Scientist: The target is an RNA polymerase sigma-70 region 2 domain-containing protein from a Bacteroidota bacterium.

Target sequence: MMNQYNDWTDDDTRWVKRELAKRKRLVDELRSFGVDLEDIVQEVSIRVWRGLCRYDPTKASRETWMTRQLEFALRDIRRKIDRGKF

Starting nanobody, numbered sequentially along the chain: QVQLQESGGGLVQPGGSLRLSCAASGSDFSNNDTGWYRQAPGKQREPVAISLDESYTAYAEPVKGRFTISRDNAQNKVYLQMNSLKPEDTAVYYCWLNEGSKFRTSWGQGTQVTVSS

A model of the two together, with the target as the first chain:
Amino acid sequence: MMNQYNDWTDDDTRWVKRELAKRKRLVDELRSFGVDLEDIVQEVSIRVWRGLCRYDPTKASRETWMTRQLEFALRDIRRKIDRGKF
Amino acid sequence: QVQLQESGGGLVQPGGSLRLSCAASGSDFSNNDTGWYRQAPGKQREPVAISLDESYTAYAEPVKGRFTISRDNAQNKVYLQMNSLKPEDTAVYYCWLNEGSKFRTSWGQGTQVTVSS
Repeated sequence: MMNQYNDWTDDDTRWVKRELAKRKRLVDELRSFGVDLEDIVQEVSIRVWRGLCRYDPTKASRETWMTRQLEFALRDIRRKIDRGKF
Repeated sequence: QVQLQESGGGLVQPGGSLRLSCAASGSDFSNNDTGWYRQAPGKQREPVAISLDESYTAYAEPVKGRFTISRDNAQNKVYLQMNSLKPEDTAVYYCWLNEGSKFRTSWGQGTQVTVSS
């Protein structure tokens, strides 16, 4: 069955930006290593979108699922910076 | 080192069509995720289309029904077929490739699409 929750909307982009704004301290830390904010938004958005393509609404709300993907993406960006790969 | 090269951009009238291509070296589209982003003048980059593991596609709402992403794994290319083009589609289009096991996204340099009378 087609997953109707996977199309990306302008609301999803705004959601990503709002969630990053809530995590300003972490985002500022990533930026202090030279990571551009637009790159953070893009990487997070790709991760969240990939997650939505596998989203199961019987297990979590769409927003809960997106939040987990966003948090994983930020952790992964930091790990790449620590390894000198971002 | 992964390298991506877009091609197929150009000037087209509203209602027209273009097919963008993205060729990869240093990695394969097979078994990896890929997609397209675009950046219009004065705007931030925005998502356009995604293709996962060769089996699943999704689109940003403004292009759904008009754009189609596809792969040619034998030639190691991905395409974006753009139909019913509108002036709002004017942007630089970037392909990307994500090697899921490495959590790394590689980007092309972009190809300009201009939709204008």

All structures and binding effects here are predictions from modelled interfaces, not measurements.

The first trial makes A58→L in the binder's CDR2 and T105→Y in CDR3. What happens?

Colleague: A58 rests against target N6 and W49, while T105 hydrogen-bonds to target E43 and touches I46. The pair is predicted to diminish binding sharply. No reliable pose emerges; either larger side chain might crowd the interface.

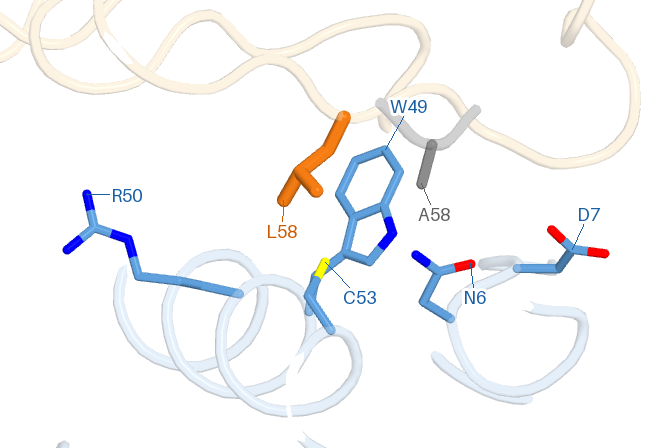
A58→L near target N6 and W49, with the old side chain gray, the new one orange and target residues blue. Only one of the repeated predictions is pictured each time, with dashes for its possible hydrogen bonds; the description keeps to bonds found in a majority of the models.

Scientist: What about A58→K with I50→L, also in CDR2?

Colleague: Binder I50 lies against target W49 and R50, and A58 shares that tryptophan. This variant scores far below the start. Its placement is again uncertain, and the mutations can't be separated, though both failed pairs enlarge position 58.

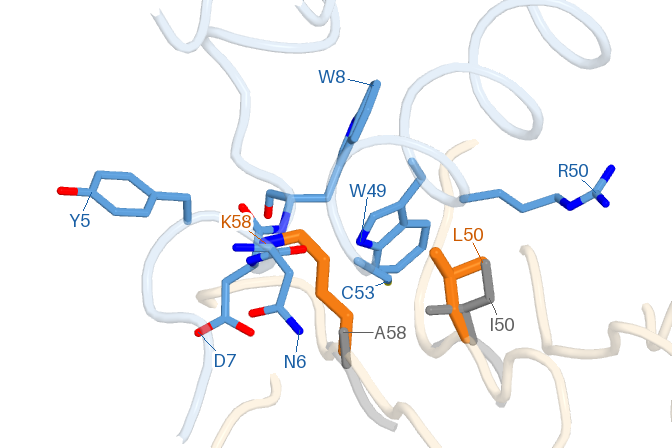
A58→K and I50→L, overlaid on the earlier pose near target W49 and R50.

Scientist: And L52→Q with Y56→S, in the same loop?

Colleague: L52 contacts target R50 and C53; Y56 touches C53 and hydrogen-bonds to target N6. Predicted binding hardly moves, so the start remains the working design. Glutamine bonds to the backbone of target R50, perhaps compensating for a serine that only grazes C53.

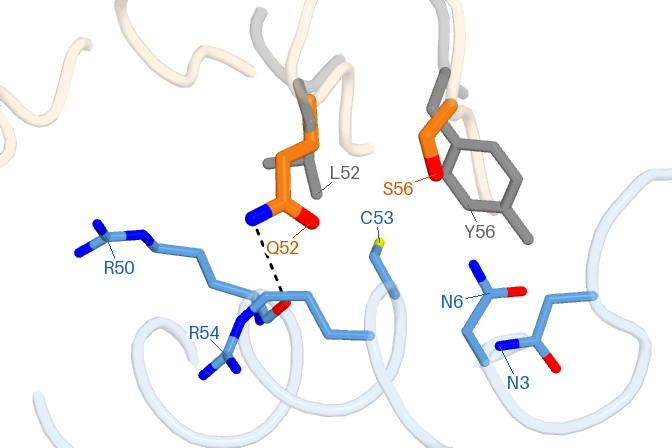
L52→Q and Y56→S beside target N6, R50 and C53.

Scientist: How do F103→P and R104→F fare in CDR3?

Colleague: F103 meets target K80 through packing and a backbone hydrogen bond, while R104 merely brushes it. The variant is expected to be a much stronger binder and becomes the working design. P103 makes a backbone bond to target R47 and nestles among I77, K80, I81, K85 and F86. F104 reaches target V35, E43, I77 and I81, and binder G100 gains a backbone bond to K80. Covering this largely hydrophobic patch probably explains the gain, though neither mutation can take sole credit.

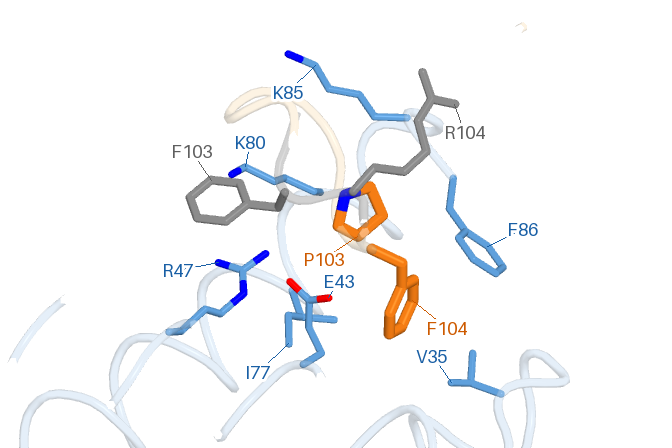
F103→P and R104→F near target V35, R47, I77 and K80, with the old binder overlaid on the new pose.

Scientist: Next door, what does T105→A do?

Colleague: T105 now hydrogen-bonds to target E43 through both backbone and side chain. The modelled interface improves, and alanine is carried forward. Only the backbone bond survives, and binder F104 loses target I81, so the contacts don't explain the gain.

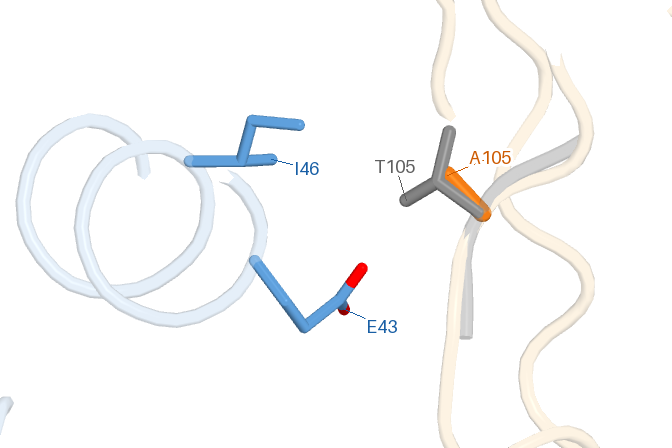
T105→A beside target E43 and I46.

Scientist: Back in CDR2, what about D53→R with A58→G?

Colleague: Binder D53 has no steady partner, and A58 sits on target W49. The result scores level with the working design, which stays. Arginine finds no partner either. Glycine gives up most of the packing, possibly offset by a new backbone bond from binder T57 to target N6.

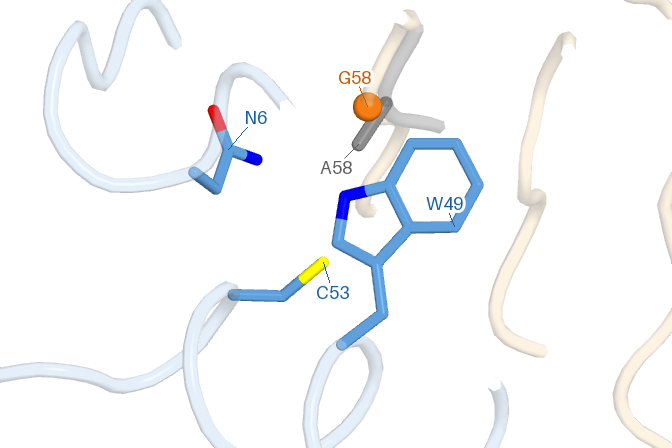
A58→G near target N6, W49 and C53.

Scientist: And G100→P in CDR3?

Colleague: G100 bonds to target K80 through its backbone. The mutation is computed to be neutral and isn't kept. Proline retains that bond, suggesting the loop doesn't need glycine's flexibility here.

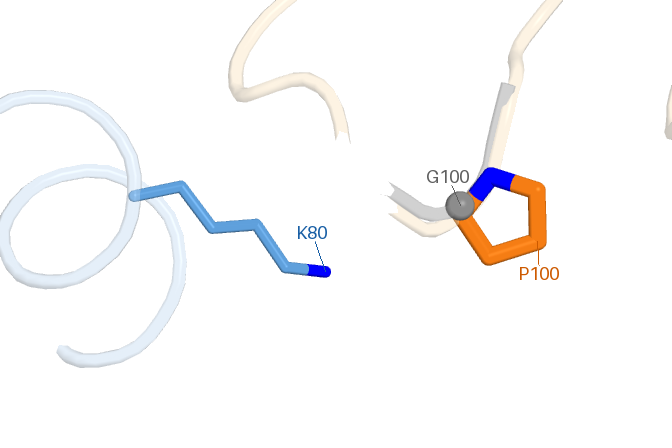
G100→P beside target K80.

Scientist: What follows from P103→Q?

Colleague: P103 holds the backbone bond to target R47 and packs against I77, K80 and I81. The modelled interface deteriorates badly. Glutamine just skims target K80 and R83, while binder N98, G100 and F104 each lose a contact. A flexible polar chain seems a poor substitute for the compact ring anchoring this loop.

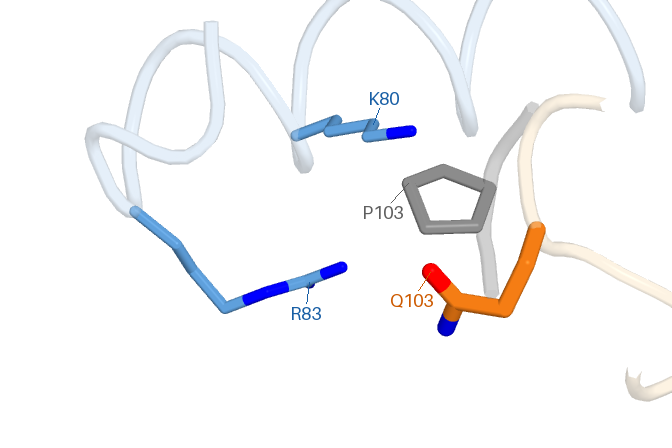
P103→Q near target K80 and R83, with the old binder overlaid on the new pose.

Scientist: Take L52→Y together with S101→A.

Colleague: L52 leans on target R50 and C53; S101, in CDR3, scarcely reaches target K80. No real change in binding is predicted, and neither is adopted. Both replacements keep the same partners, so position 52 apparently has room for a ring.

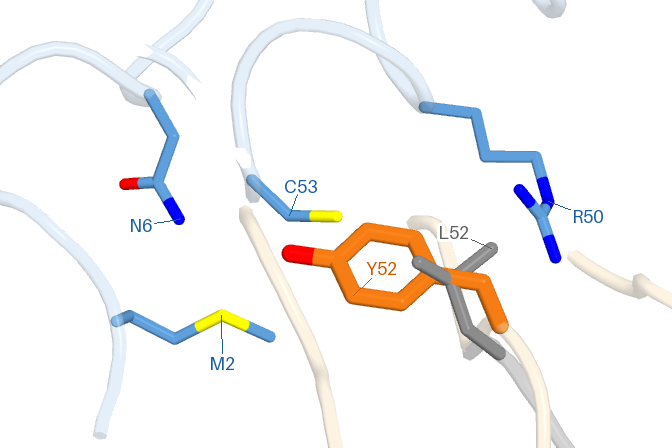
L52→Y beside target R50 and C53.

Scientist: What is the effect of F104→E?

Colleague: F104 covers target V35, E43 and I77. This mutation is computed to be highly unfavorable. There is no dependable pose, but a carboxylate would plausibly sacrifice hydrophobic packing and repel E43.

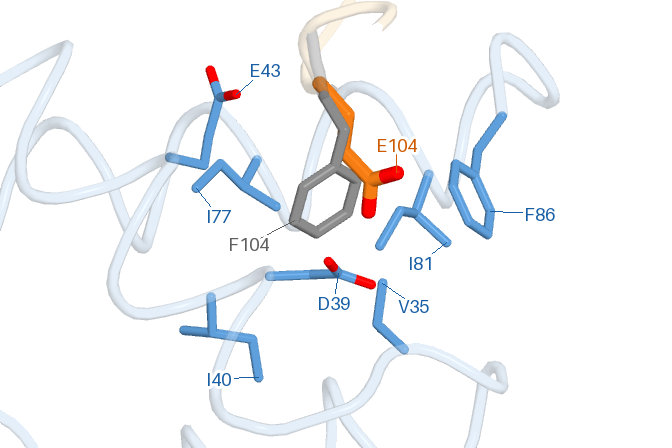
F104→E overlaid on the earlier pose near target V35, E43 and I77.

Scientist: How about D33→Q in CDR1, plus A58→T?

Colleague: D33 forms a salt bridge with target R50, and A58 touches target W49. The pair scores far below the working design. Q33 hydrogen-bonds to that arginine and T58 to target N6, but the backbone pairing of binder Y59 with target W8 disappears. Losing that pairing, the salt bridge or both could be responsible.

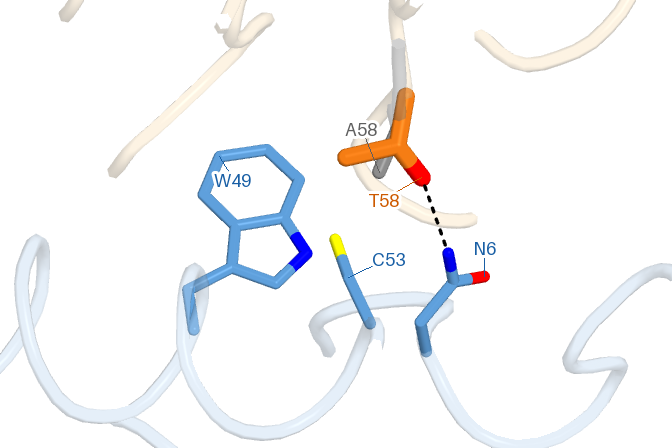
A58→T near target N6, W49 and C53.

Scientist: And S101→Y with P103→F?

Colleague: S101 is at the fringe of target K80, while P103 sits against I77, K80 and I81. A much weaker binder is expected. No pose is convincing enough to interpret, though two aromatic rings may be too much for this turn.

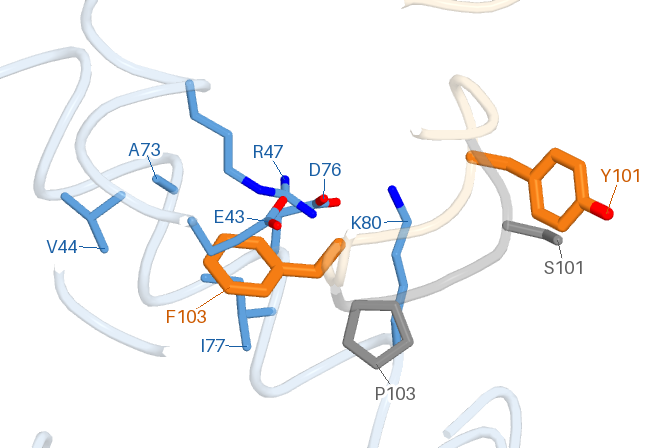
P103→F and S101→Y, overlaid on the earlier pose near target R47, I77 and K80.

Scientist: What of Y59→F in CDR2 and K102→R in CDR3?

Colleague: Y59 pairs backbones with target W8, and K102 lightly touches target R47 and K80. The modelled interface is about as good as before, and both are left out. F59 preserves the pairing, which needs no hydroxyl; R102 adds a backbone bond to R47 without evident benefit.

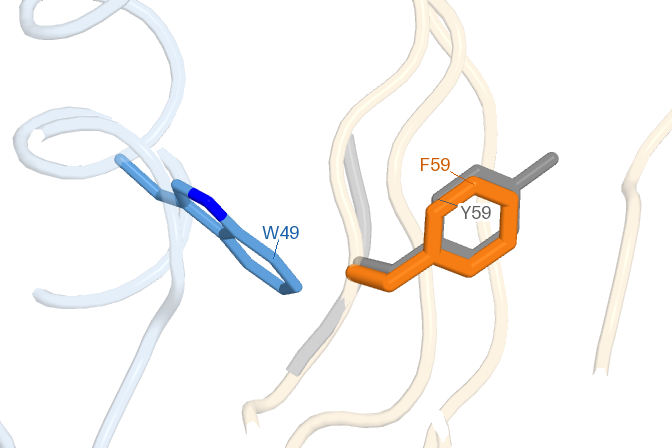
Y59→F near target W49.

Scientist: Suppose L52→I comes with P103→L.

Colleague: L52 contacts target R50 and C53, and P103 occupies the patch around target I77. Together they are predicted to diminish binding. L103 keeps proline's contacts and adds target F86, but binder F104 loses I77 and I52 loses C53. Leucine may displace its neighbor, though isoleucine could share the blame.

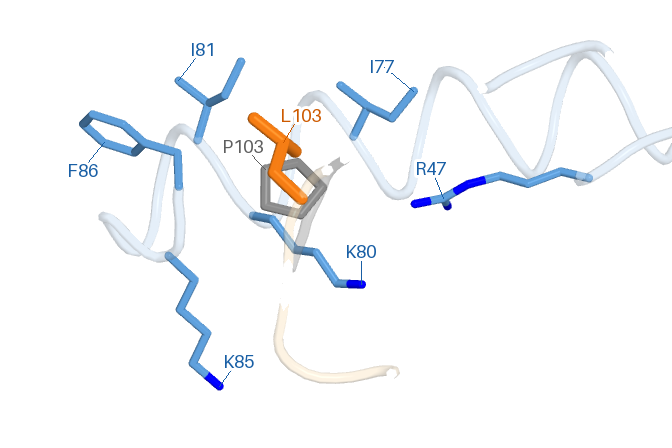
P103→L among target R47, I77, K80, I81 and F86.

Scientist: And A58→L with P103→M?

Colleague: A58 rests on target W49, and P103 on I77, K80 and I81. The modelled interface deteriorates severely. Methionine swaps target I81 for F86. L58 packs against target N6 and W49, yet binder Y59 loses its pairing with target W8, as it did alongside T58. That suggests bulk at 58 pries the backbones apart, although it never appears alone.

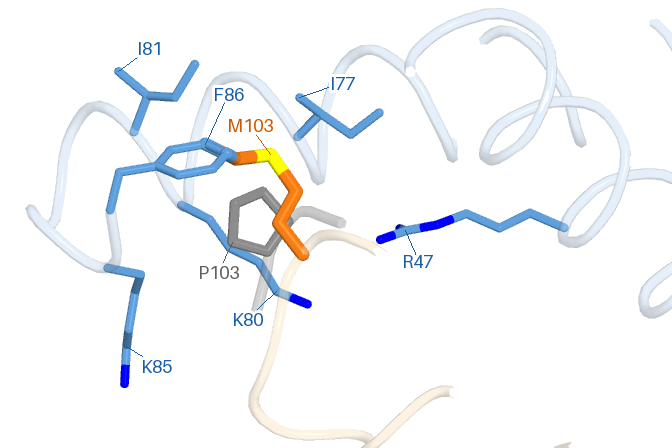
P103→M near target R47, I77, K80 and F86.

Scientist: What do E54→D and Y56→R bring to CDR2?

Colleague: E54 has no stable contact; Y56 hydrogen-bonds to target N6 and touches C53. The pair is predicted to boost binding, and both join the working design. Binder D54 forms a salt bridge with target R54, while binder R56 bonds to the backbone of target C53. These links may outweigh the repulsion between the two arginines.

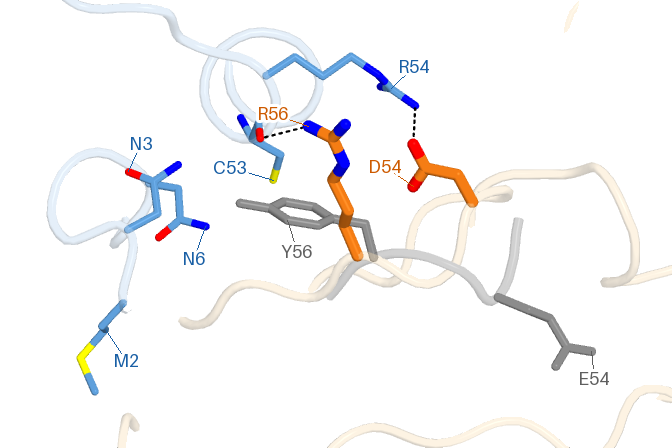
Y56→R and E54→D near target N6, C53 and R54.

Scientist: From there, R56→K with G100→E?

Colleague: R56 bonds to target C53's backbone, and G100's backbone bonds to target K80. The variant scores about the same and is set aside. K56 packs on target C53 and R54, still close to a like charge. E100 adds a salt bridge to K80, perhaps too exposed to count for much.

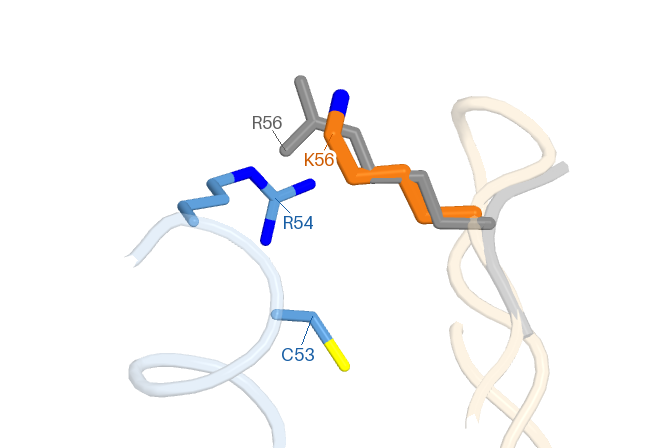
R56→K beside target C53 and R54.

Scientist: What does A58→G do alone?

Colleague: A58 currently touches target N6 and W49. Binding is predicted to hold steady, so alanine stays. Glycine makes only faint contact, while binder L52 and R56 settle against target R54, possibly making up the difference.

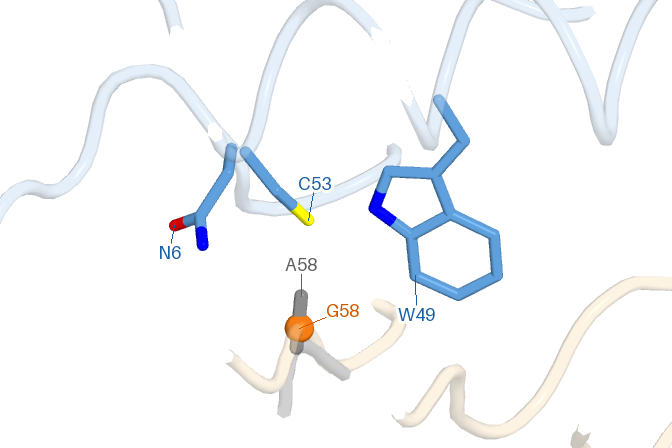
A58→G beside target N6, W49 and C53.

Scientist: And R56→F?

Colleague: R56 has its bond to target C53 and lies near the positive charge of target R54. The swap is computed to be neutral and isn't retained. Phenylalanine packs on target N6 and C53, and binder D53 gains a salt bridge to target R50. Arginine thus looks dispensable, hinting that D54 mattered in the earlier pair.

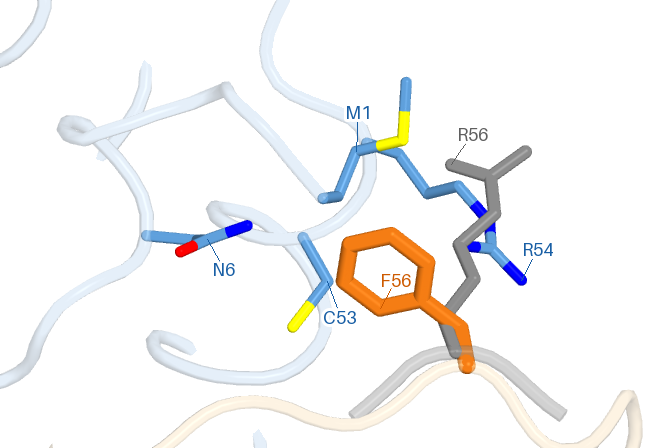
R56→F near target N6, C53 and R54.

Scientist: Which design is best overall?

Colleague: The one carrying E54→D, Y56→R, F103→P, R104→F and T105→A, expected to be a far stronger binder than the start.

Final sequence: QVQLQESGGGLVQPGGSLRLSCAASGSDFSNNDTGWYRQAPGKQREPVAISLDDSRTAYAEPVKGRFTISRDNAQNKVYLQMNSLKPEDTAVYYCWLNEGSKPFASWGQGTQVTVSS

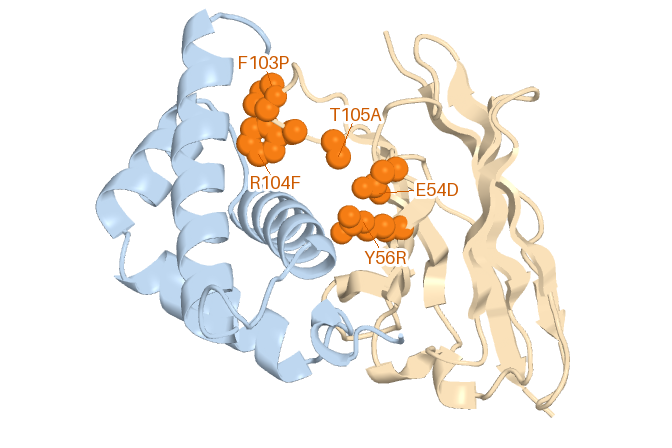
The final complex, with the target pale blue, the binder pale orange and side chains that differ from the start as orange spheres.

Scientist: So what does this target want from a binder?

Colleague: The predictions favor a CDR3 with proline at 103 and a hydrophobic ring at 104, covering target V35, I77, I81 and F86, followed by alanine at 105. Backbone bonds tie that loop to target E43, R47 and K80. They also favor aspartates at binder 33 and 54, facing target R50 and R54, though neither is varied alone. Alanine or glycine suits 58, where a small residue seems to let binder 59 pair with target W8.

Binder Y37, W96 and W107 pack on target I46, and binder P47 on target W8 and W49, but their importance is untested. Binder 52, 56 and 100 accept varied side chains. The changes to avoid, by these predictions, are an acid at 104, replacing proline 103 and, probably, anything larger than alanine at 58.